# TfoX/Sxy family protein: minibinder design notes

The target is a TfoX/Sxy family protein from *Amnibacterium* sp.; the sequence shown may be only one of its domains.

Target sequence: MANRVPESDAVFRDVVAGYAGSPAIEVKRMFGSDALCVDGKIACFVNGSGRLVAKLPEETSERLTRVGLAEPMALGGRKPMRGWFSVPLTEEVDWFALAGEAVEHVHALEQDKIDRA

The site combines a greasy surface with a basic rim. Target residues M30, F31, I42, F45, V53, M73, L75, M81 and W84 offer hydrophobic contact, while R4, K41, K55, R78, K79, R82 and K113 supply positive charge. The binder is a 75-residue minibinder with three helices.

Starting binder sequence: DEDEDELSEEDLKKEIVKLIKELRENNPDAEDIVEEIKKEIDKIIEETKDDEDNLEDILFFILTELWDLVEELKK

Co-folded model of the target and the binder:
């Protein structure tokens, strides 16, 4: 559908393969794009600009933003989507590790919601 | 105004509608493709509507994909 960045898509495909063995983890495909999900919720995906878009814990997003490796996810000058950040494919960033942090974060949020139900 | 700096489900849906409208206006010869995109979006929303937290993230994902498509076609 959208014009994609092949190197970023290939790296993300490897990240997804590394996490695919867990029972709670699944991949959802929409518009020709794959999103890594846990507990039925989206944790991260790669956008058309080749950046990893991930729902990250505040301590991680603050650290990465401070050093210029993450940006709050906002489209066209709109309000940022709370909790979502975009991260470039660079040597300073480990997408595999960040995807794991996103998965753990989303899983923890879902567990907190279930425990309060 | 700053107390409403977060995108709500309704805000996300409105932005999606605006991007579909922009896609149609900028690509008048591609109405068949635009209609297919709209049908897929409507189906995803219907399948997710009872899971409110997931719906917001799904709408955000849809918006991201539409934004990328609209920007690419301006080139």
């Amino acid at each position: 559908m959208a014009n994609r960045v092949p190197e970023s898509d290939a790296v993300f495909r490897d990240v997804v393969a590394g996490y695919a063995g867990s029972p709670a983890i699944e991949v959802k495909r929409m518009f020709g794009s794959d999103a890594l999900c846990v507990d039925g919720k989206i944790a991260c995906f790669v956008n058309g600009s080749g950046r990893l878009v991930a729902k990250l814990p505040e301590e991680t997003s603050e650290r990465l933003t401070r050093v210029g490796l993450a940006e709050p996810m906002a489209l066209g000058g709109r309000k940022p989507m709370r909790g979502w950040f975009s991260v470039p494919l660079t040597e300073e960033v480990d997408w595999f590790a960040l995807a794991g942090e996103a998965v753990e974060h989303v899983h923890a949020l879902e567990q907190d919601k279930i425990d309060r139900a | 105004d700053e107390d409403e700096d977060e995108l709500s489900e309704e805000d996300l849906k409105k932005e999606i509608v605006k991007l579909i409208k922009e896609l149609r206006e900028n690509n008048p010869d591609a109405e068949d493709i635009v209609e297919e995109i709209k049908k897929e979006i409507d189906k995803i929303i219907e399948e997710t509507k009872d899971d409110e937290d997931n719906l917001e993230d799904i709408l955000f994902f849809i918006l991201t994909e539409l934004w990328d498509l609209v920007e690419e076609l301006k080139k």

In this design, helix 3 covers much of the greasy surface, with binder F60 and F61 among its main contacts. Acidic binder residues, including E6, D11, E15 and D57, pair with the basic rim. All structures and outcomes here are computed, not measured: each mutant is modelled in complex with the target and judged on its predicted interface. Each is compared with the current lead, which at first is the starting design.

## D57W

The D57W substitution, in binder helix 3, is computed to be highly unfavorable. In the current lead, D57 forms a salt bridge with the target's K55 and a hydrogen bond with its W84. The model no longer places W57 reliably against the target. A likely reason is that tryptophan has no negative charge to offer K55. The starting design remains the lead.

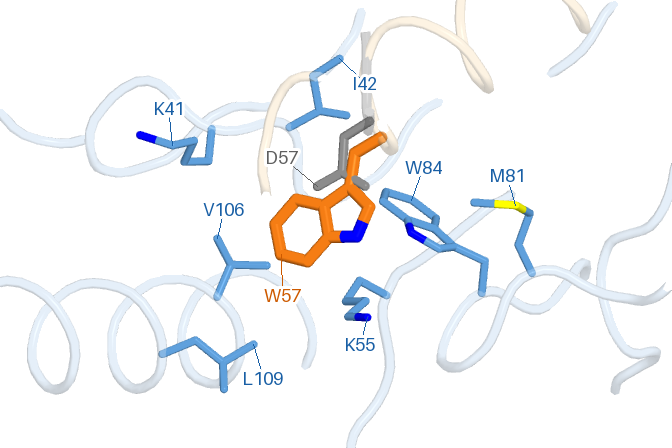
Close-up of D57W near target residues K55, M81 and W84, with the old side chain in gray, the new one in orange and the target in blue. These views use one predicted model apiece and draw its polar contacts as dashes; only those that persist from model to model count as bonds in the text.

## E6R

E6R, in the loop before helix 1, is predicted to bind about as well as the current lead. E6 forms a salt bridge with the target's R82; R6 keeps only marginal contact with it. Arginine should repel another arginine, so the lost pairing makes sense, but the contacts don't explain why the loss costs so little. The lead is unchanged.

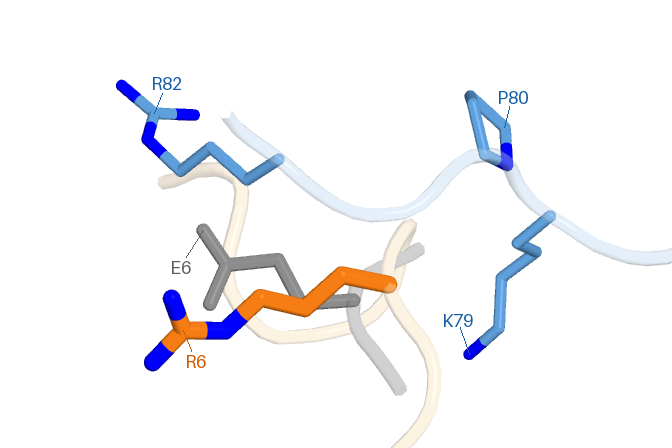
Close-up of E6R beside target residues K79, P80 and R82.

## D5V + E40D + D57T

This triple mutant, with substitutions in the first loop, helix 2 and helix 3, is a far poorer predicted binder. In the lead, D5 and E40 make only slight contact with the target, whereas D57 holds K55 and W84. None of the three new side chains has a dependable predicted position. Losing the charge at 57 may contribute, since threonine is neutral, but the three effects can't be separated. The lead stays as it is.

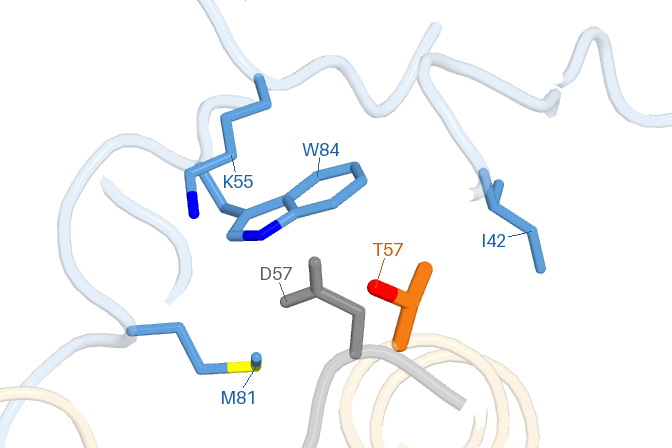
Close-up of D57T near target residues I42, K55, M81 and W84.

## E65K

E65K, in helix 3, is expected to be a stronger binder than the current lead, and it is carried forward. E65 forms a salt bridge with the target's R4, touches F31 and hydrogen-bonds to S33. K65 gives up the R4 pairing but keeps the S33 hydrogen bond, adds one to the backbone of V46 and lies against F45. Lysine's long, partly greasy chain plausibly suits this mixed surface. Binder L7 also gains contact with M81.

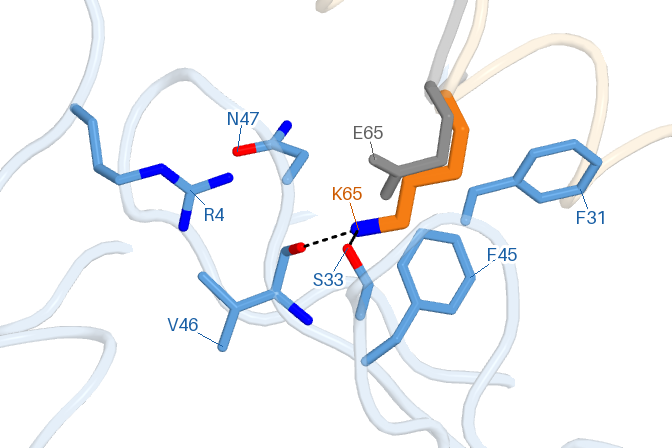
Close-up of E65K among target residues R4, F31, S33, F45 and V46.

## L7W + E40W + D53Y

Combining L7W in the first loop, E40W in helix 2 and D53Y in helix 3 gives a poorer predicted binder. W7 keeps L7's contacts with the target's K79 and M81 and adds R78. W40 still covers F31 but loses E40's hydrogen bond to that residue's backbone, and Y53 loses D53's salt bridge with K113. Those lost polar contacts may outweigh the extra aromatic surface, though no single substitution can be blamed. The E65K design remains the lead.

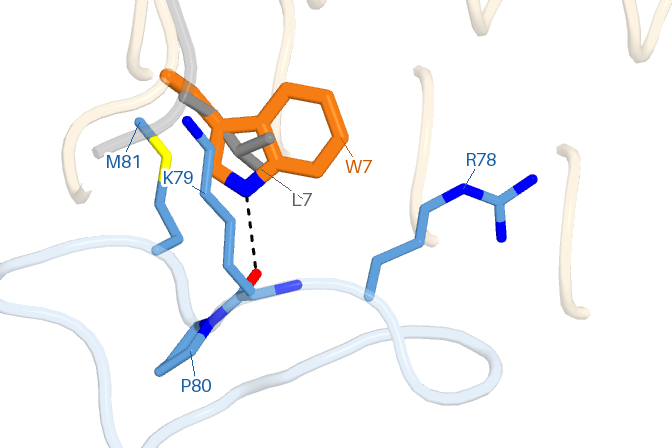
Close-up of L7W over target residues R78, K79, P80 and M81.

## N54I

N54I, at the start of helix 3, is expected to be a weaker binder. N54 hydrogen-bonds to the backbone of the target's G40 and rests against K41; I54 touches only G40. Isoleucine's side chain can't form hydrogen bonds, which probably accounts for part of the drop. Binder E4 and E6 also lose their contacts with K79 and R82, a change that the substitution itself doesn't explain. N54 is retained.

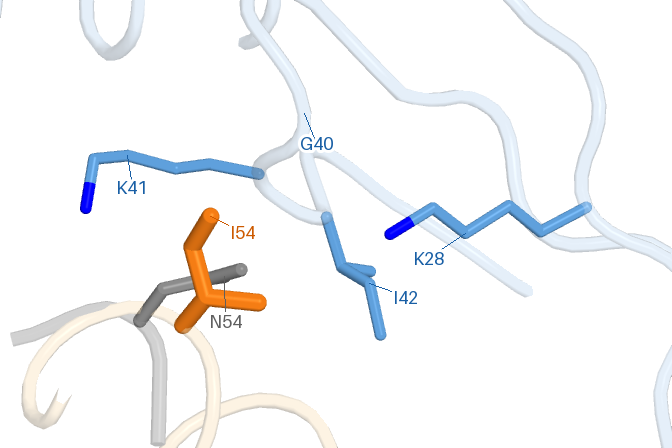
Close-up of N54I near target residues K28, G40, K41 and I42.

## E6Y + A30L + F61A

This mutant, changed in the first loop, the loop between helices 1 and 2, and helix 3, is a better predicted binder. All three substitutions enter the current lead. Y6 replaces E6's salt bridge with contact against the target's P80 and R82. L30, like A30, has no steady target contact. A61 keeps only F45 from the broad patch that F61 covers. Meanwhile, binder D3 and D11 gain salt bridges with R82 and K79, and L7 gains a backbone hydrogen bond with P80. The added charge pairing may help offset the lost aromatic contact, but the gain belongs to the set, not to any one substitution.

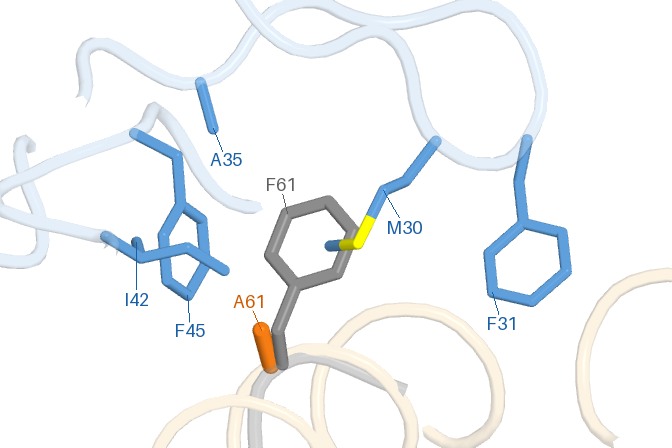
Close-up of F61A facing target residues M30, F31, I42 and F45.

## E2D

E2D, near the start of the binder, is computed to be neutral. Both E2 and D2 only graze the target's R82. The two side chains carry the same charge and differ little in length, so a similar result is unsurprising. The lead keeps E2.

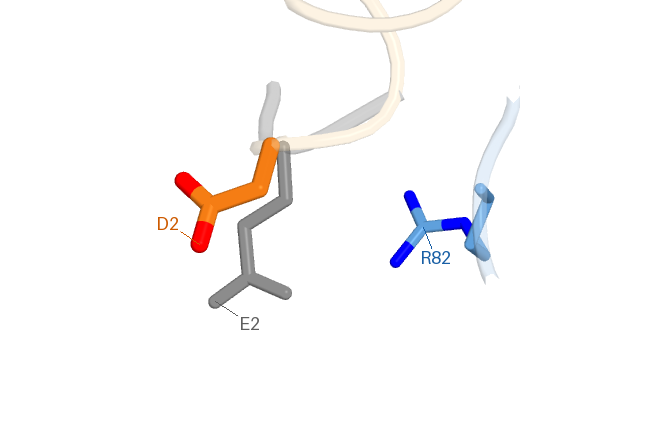
Close-up of E2D near target residue R82.

## D3N

D3N, in the same loop, is also predicted to be on a par with the current lead. D3 forms a salt bridge with the target's R82, and N3 exchanges it for a hydrogen bond. Asparagine is neutral but still polar, which may be enough here. A few distant contacts shift as well, without a clear net effect. D3 stays.

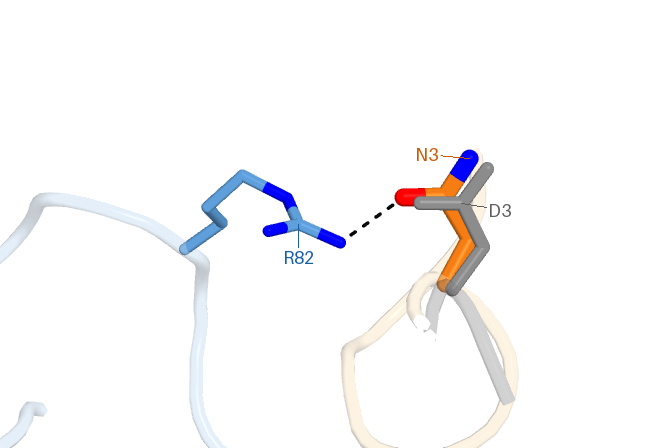
Close-up of D3N beside target residue R82.

## F60L

F60L, in the middle of helix 3, is expected to be a much weaker binder. F60 touches the target's V53, M73, M81 and W84. L60 keeps M81 and W84 and reaches F45, but loses V53 and M73. Leucine lacks the flat aromatic ring, so it probably fills this pocket less well. Binder D11 and L12 also lose their contacts with K79 and M81. The lead keeps F60.

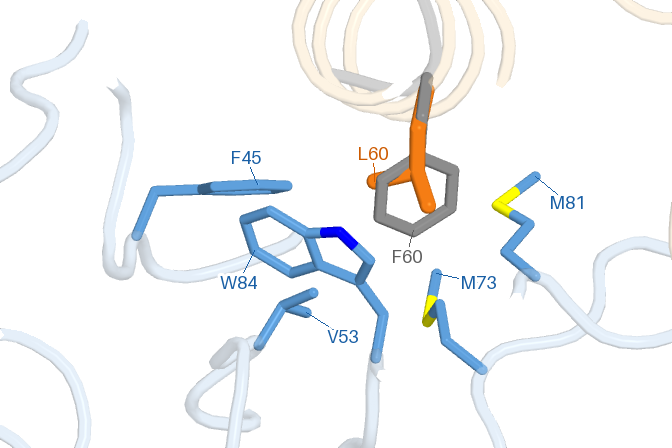
Close-up of F60L among target residues F45, V53, M73, M81 and W84.

## Y6L

Y6L tests the first-loop tyrosine alone and is computed to be strongly unfavorable. Y6 touches both P80 and R82 of the target, while L6 keeps only P80. Leucine has neither an aromatic ring nor a hydroxyl group, either of which could matter beside an arginine. Y6 remains in the lead.

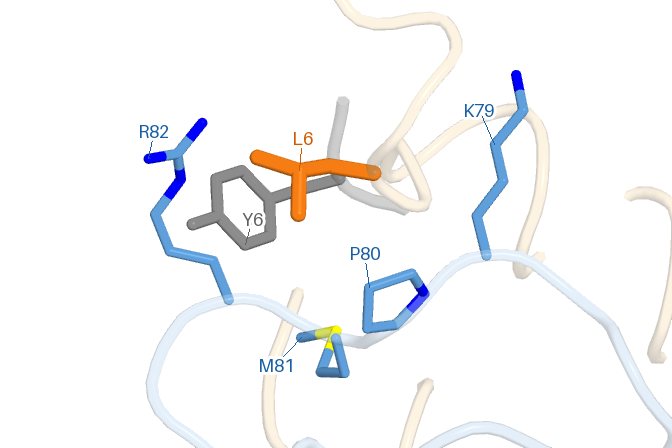
Close-up of Y6L near target residues K79, P80, M81 and R82.

## Y6W + F60Q + E72I

This combination, in the first loop and at two helix 3 positions, makes a far poorer predicted binder. W6 keeps Y6's contacts with the target's P80 and R82, and neither E72 nor I72 touches the target steadily. Q60 hydrogen-bonds to W84 but loses V53 and M73. Placing a polar side chain in a greasy pocket is a plausible cause, though the mutant doesn't isolate it. Nothing is carried forward.

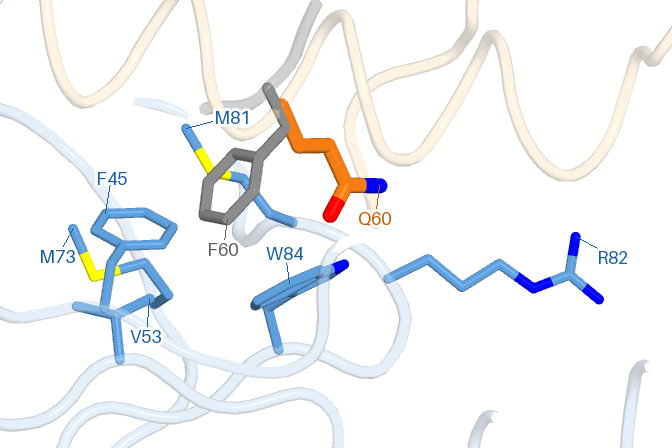
Close-up of F60Q near target residues V53, M73, M81 and W84.

## E4N + L12W + I44Y

With substitutions in the first loop, helix 1 and helix 2, this mutant is expected to bind much more weakly. N4 keeps E4's backbone hydrogen bond to the target's K79, and W12 still meets M81. Y44 even gains contact with K28 and M30 and a hydrogen bond to the backbone of R29. Elsewhere, D11 loses its salt bridge with K79 and K65 its hydrogen bond to V46. These losses may matter, but the contacts don't fully explain so large a drop. The lead is unchanged.

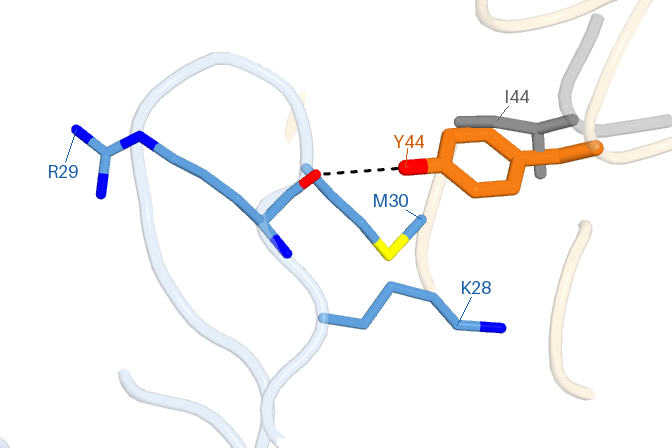
Close-up of I44Y near target residues K28, R29 and M30.

## D53S + F60Y + E72L

Three helix 3 substitutions together are computed to be very unfavorable. S53 gains a hydrogen bond to the target's K113, and L72 makes only fleeting contact with M1. Y60 keeps M73, M81 and W84 and hydrogen-bonds to the backbone of M73, but loses V53. Tyrosine's extra hydroxyl may sit poorly in a greasy pocket, although the other two substitutions could also contribute. F60 stays.

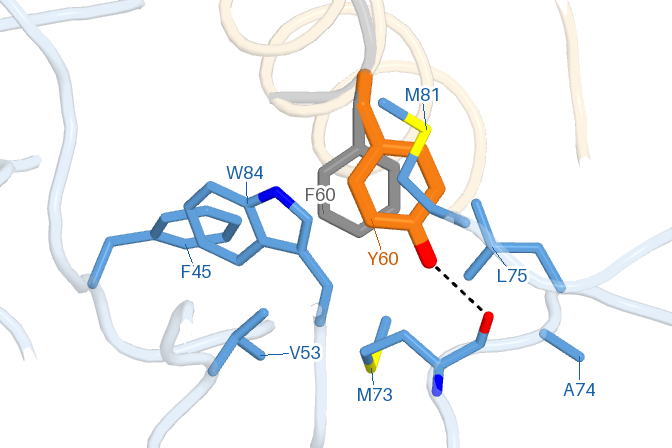
Close-up of F60Y among target residues V53, M73, M81 and W84.

## F60W

On its own, F60W is a far poorer predicted binder. W60 keeps the target's M73, M81 and W84 and adds L75, but loses V53. Tryptophan is larger than phenylalanine and may not fit the same space. Binder D68 also loses its contact with N47. The lead still carries F60.

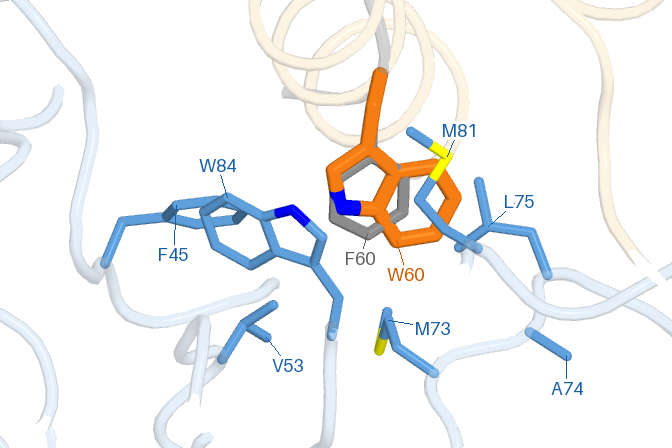
Close-up of F60W near target residues V53, M73, L75, M81 and W84.

## Y6F + F60W + E72T

Pairing F60W with Y6F and E72T also gives a much weaker expected binder. F6 retains Y6's contacts with the target's P80 and R82, and T72 gains A2. W60 again trades V53 for L75, while K65 loses F45 and V46. The size of tryptophan is again a reasonable suspect, since F60W alone is similarly unfavorable. The lead does not change.

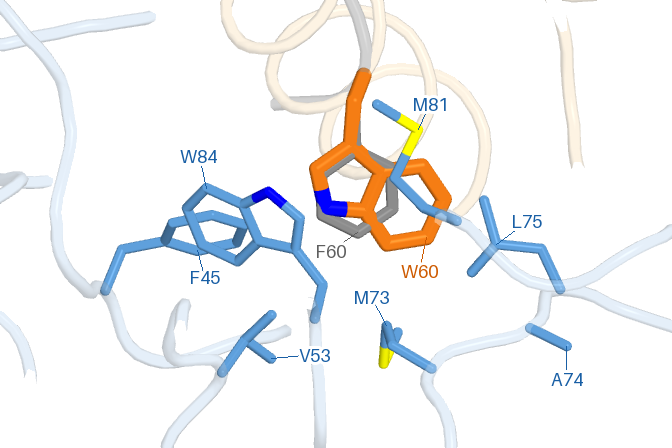
Close-up of F60W, in the mutant with Y6F and E72T, near target residues V53, M73, L75, M81 and W84.

## I62A

I62A, in helix 3, is expected to be a stronger binder than the current lead, and it is carried forward. Both I62 and A62 touch the target's F31. Alanine is smaller, which may let neighboring residues settle closer: binder I44 gains F31, I58 gains M30 and L69 gains M1, while I37 loses F31.

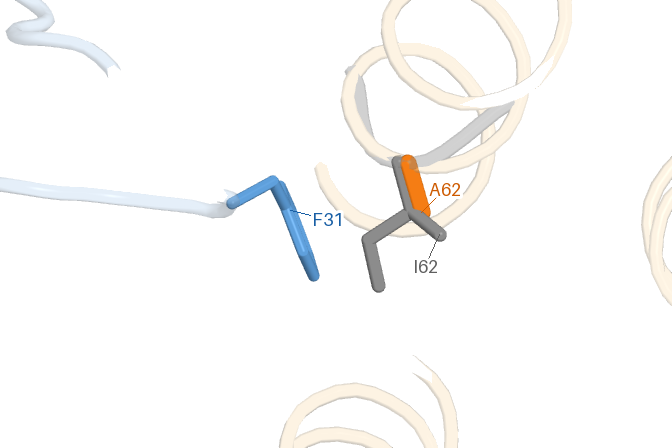
Close-up of I62A beside target residue F31.

## The final design

The I62A mutant is the overall best. It carries E6Y, A30L, F61A, I62A and E65K, and is a far better predicted binder than the starting design.

Final binder sequence: DEDEDYLSEEDLKKEIVKLIKELRENNPDLEDIVEEIKKEIDKIIEETKDDEDNLEDILFAALTKLWDLVEELKK

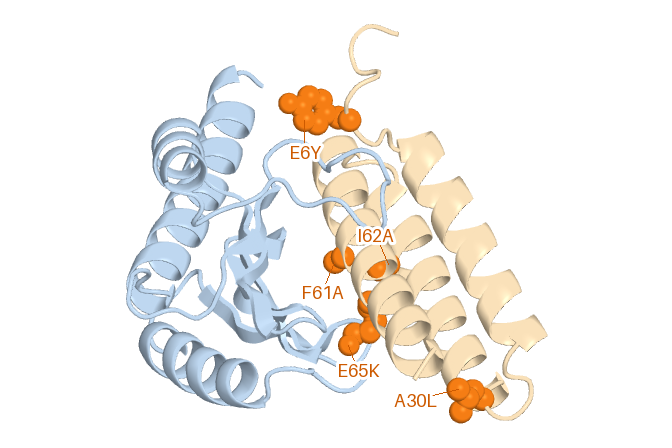
The whole final complex, with the target in pale blue, the binder in pale orange and the side chains that differ from the start shown as orange spheres.

## What this target wants from a binder

The predictions favor phenylalanine at binder position 60, against the target's V53, M73, M81 and W84. Leucine and tryptophan each fare far worse there alone, and glutamine and tyrosine appear only in mutants that do as badly. At position 57, they favor an aspartate that can pair with K55 and W84; tryptophan is strongly disfavored, and threonine appears only in a poor combination.

Around the basic rim, acidic residues such as D11 and E15 suit K79 and R78, but charge isn't essential everywhere: D3N is neutral. At position 6, tyrosine is favored over leucine in the later lead, while its advantage over the original glutamate is untested on its own. N54 is worth keeping for its polar contact near G40 and K41.

Near F31 and F45, more bulk isn't always better. Alanine is favored at 62, and lysine at 65 is favored over glutamate. Alanine at 61 is promising, but it was tested only alongside other substitutions. The main things to avoid are resizing F60, removing the charge at D57 and replacing N54 with a greasy side chain.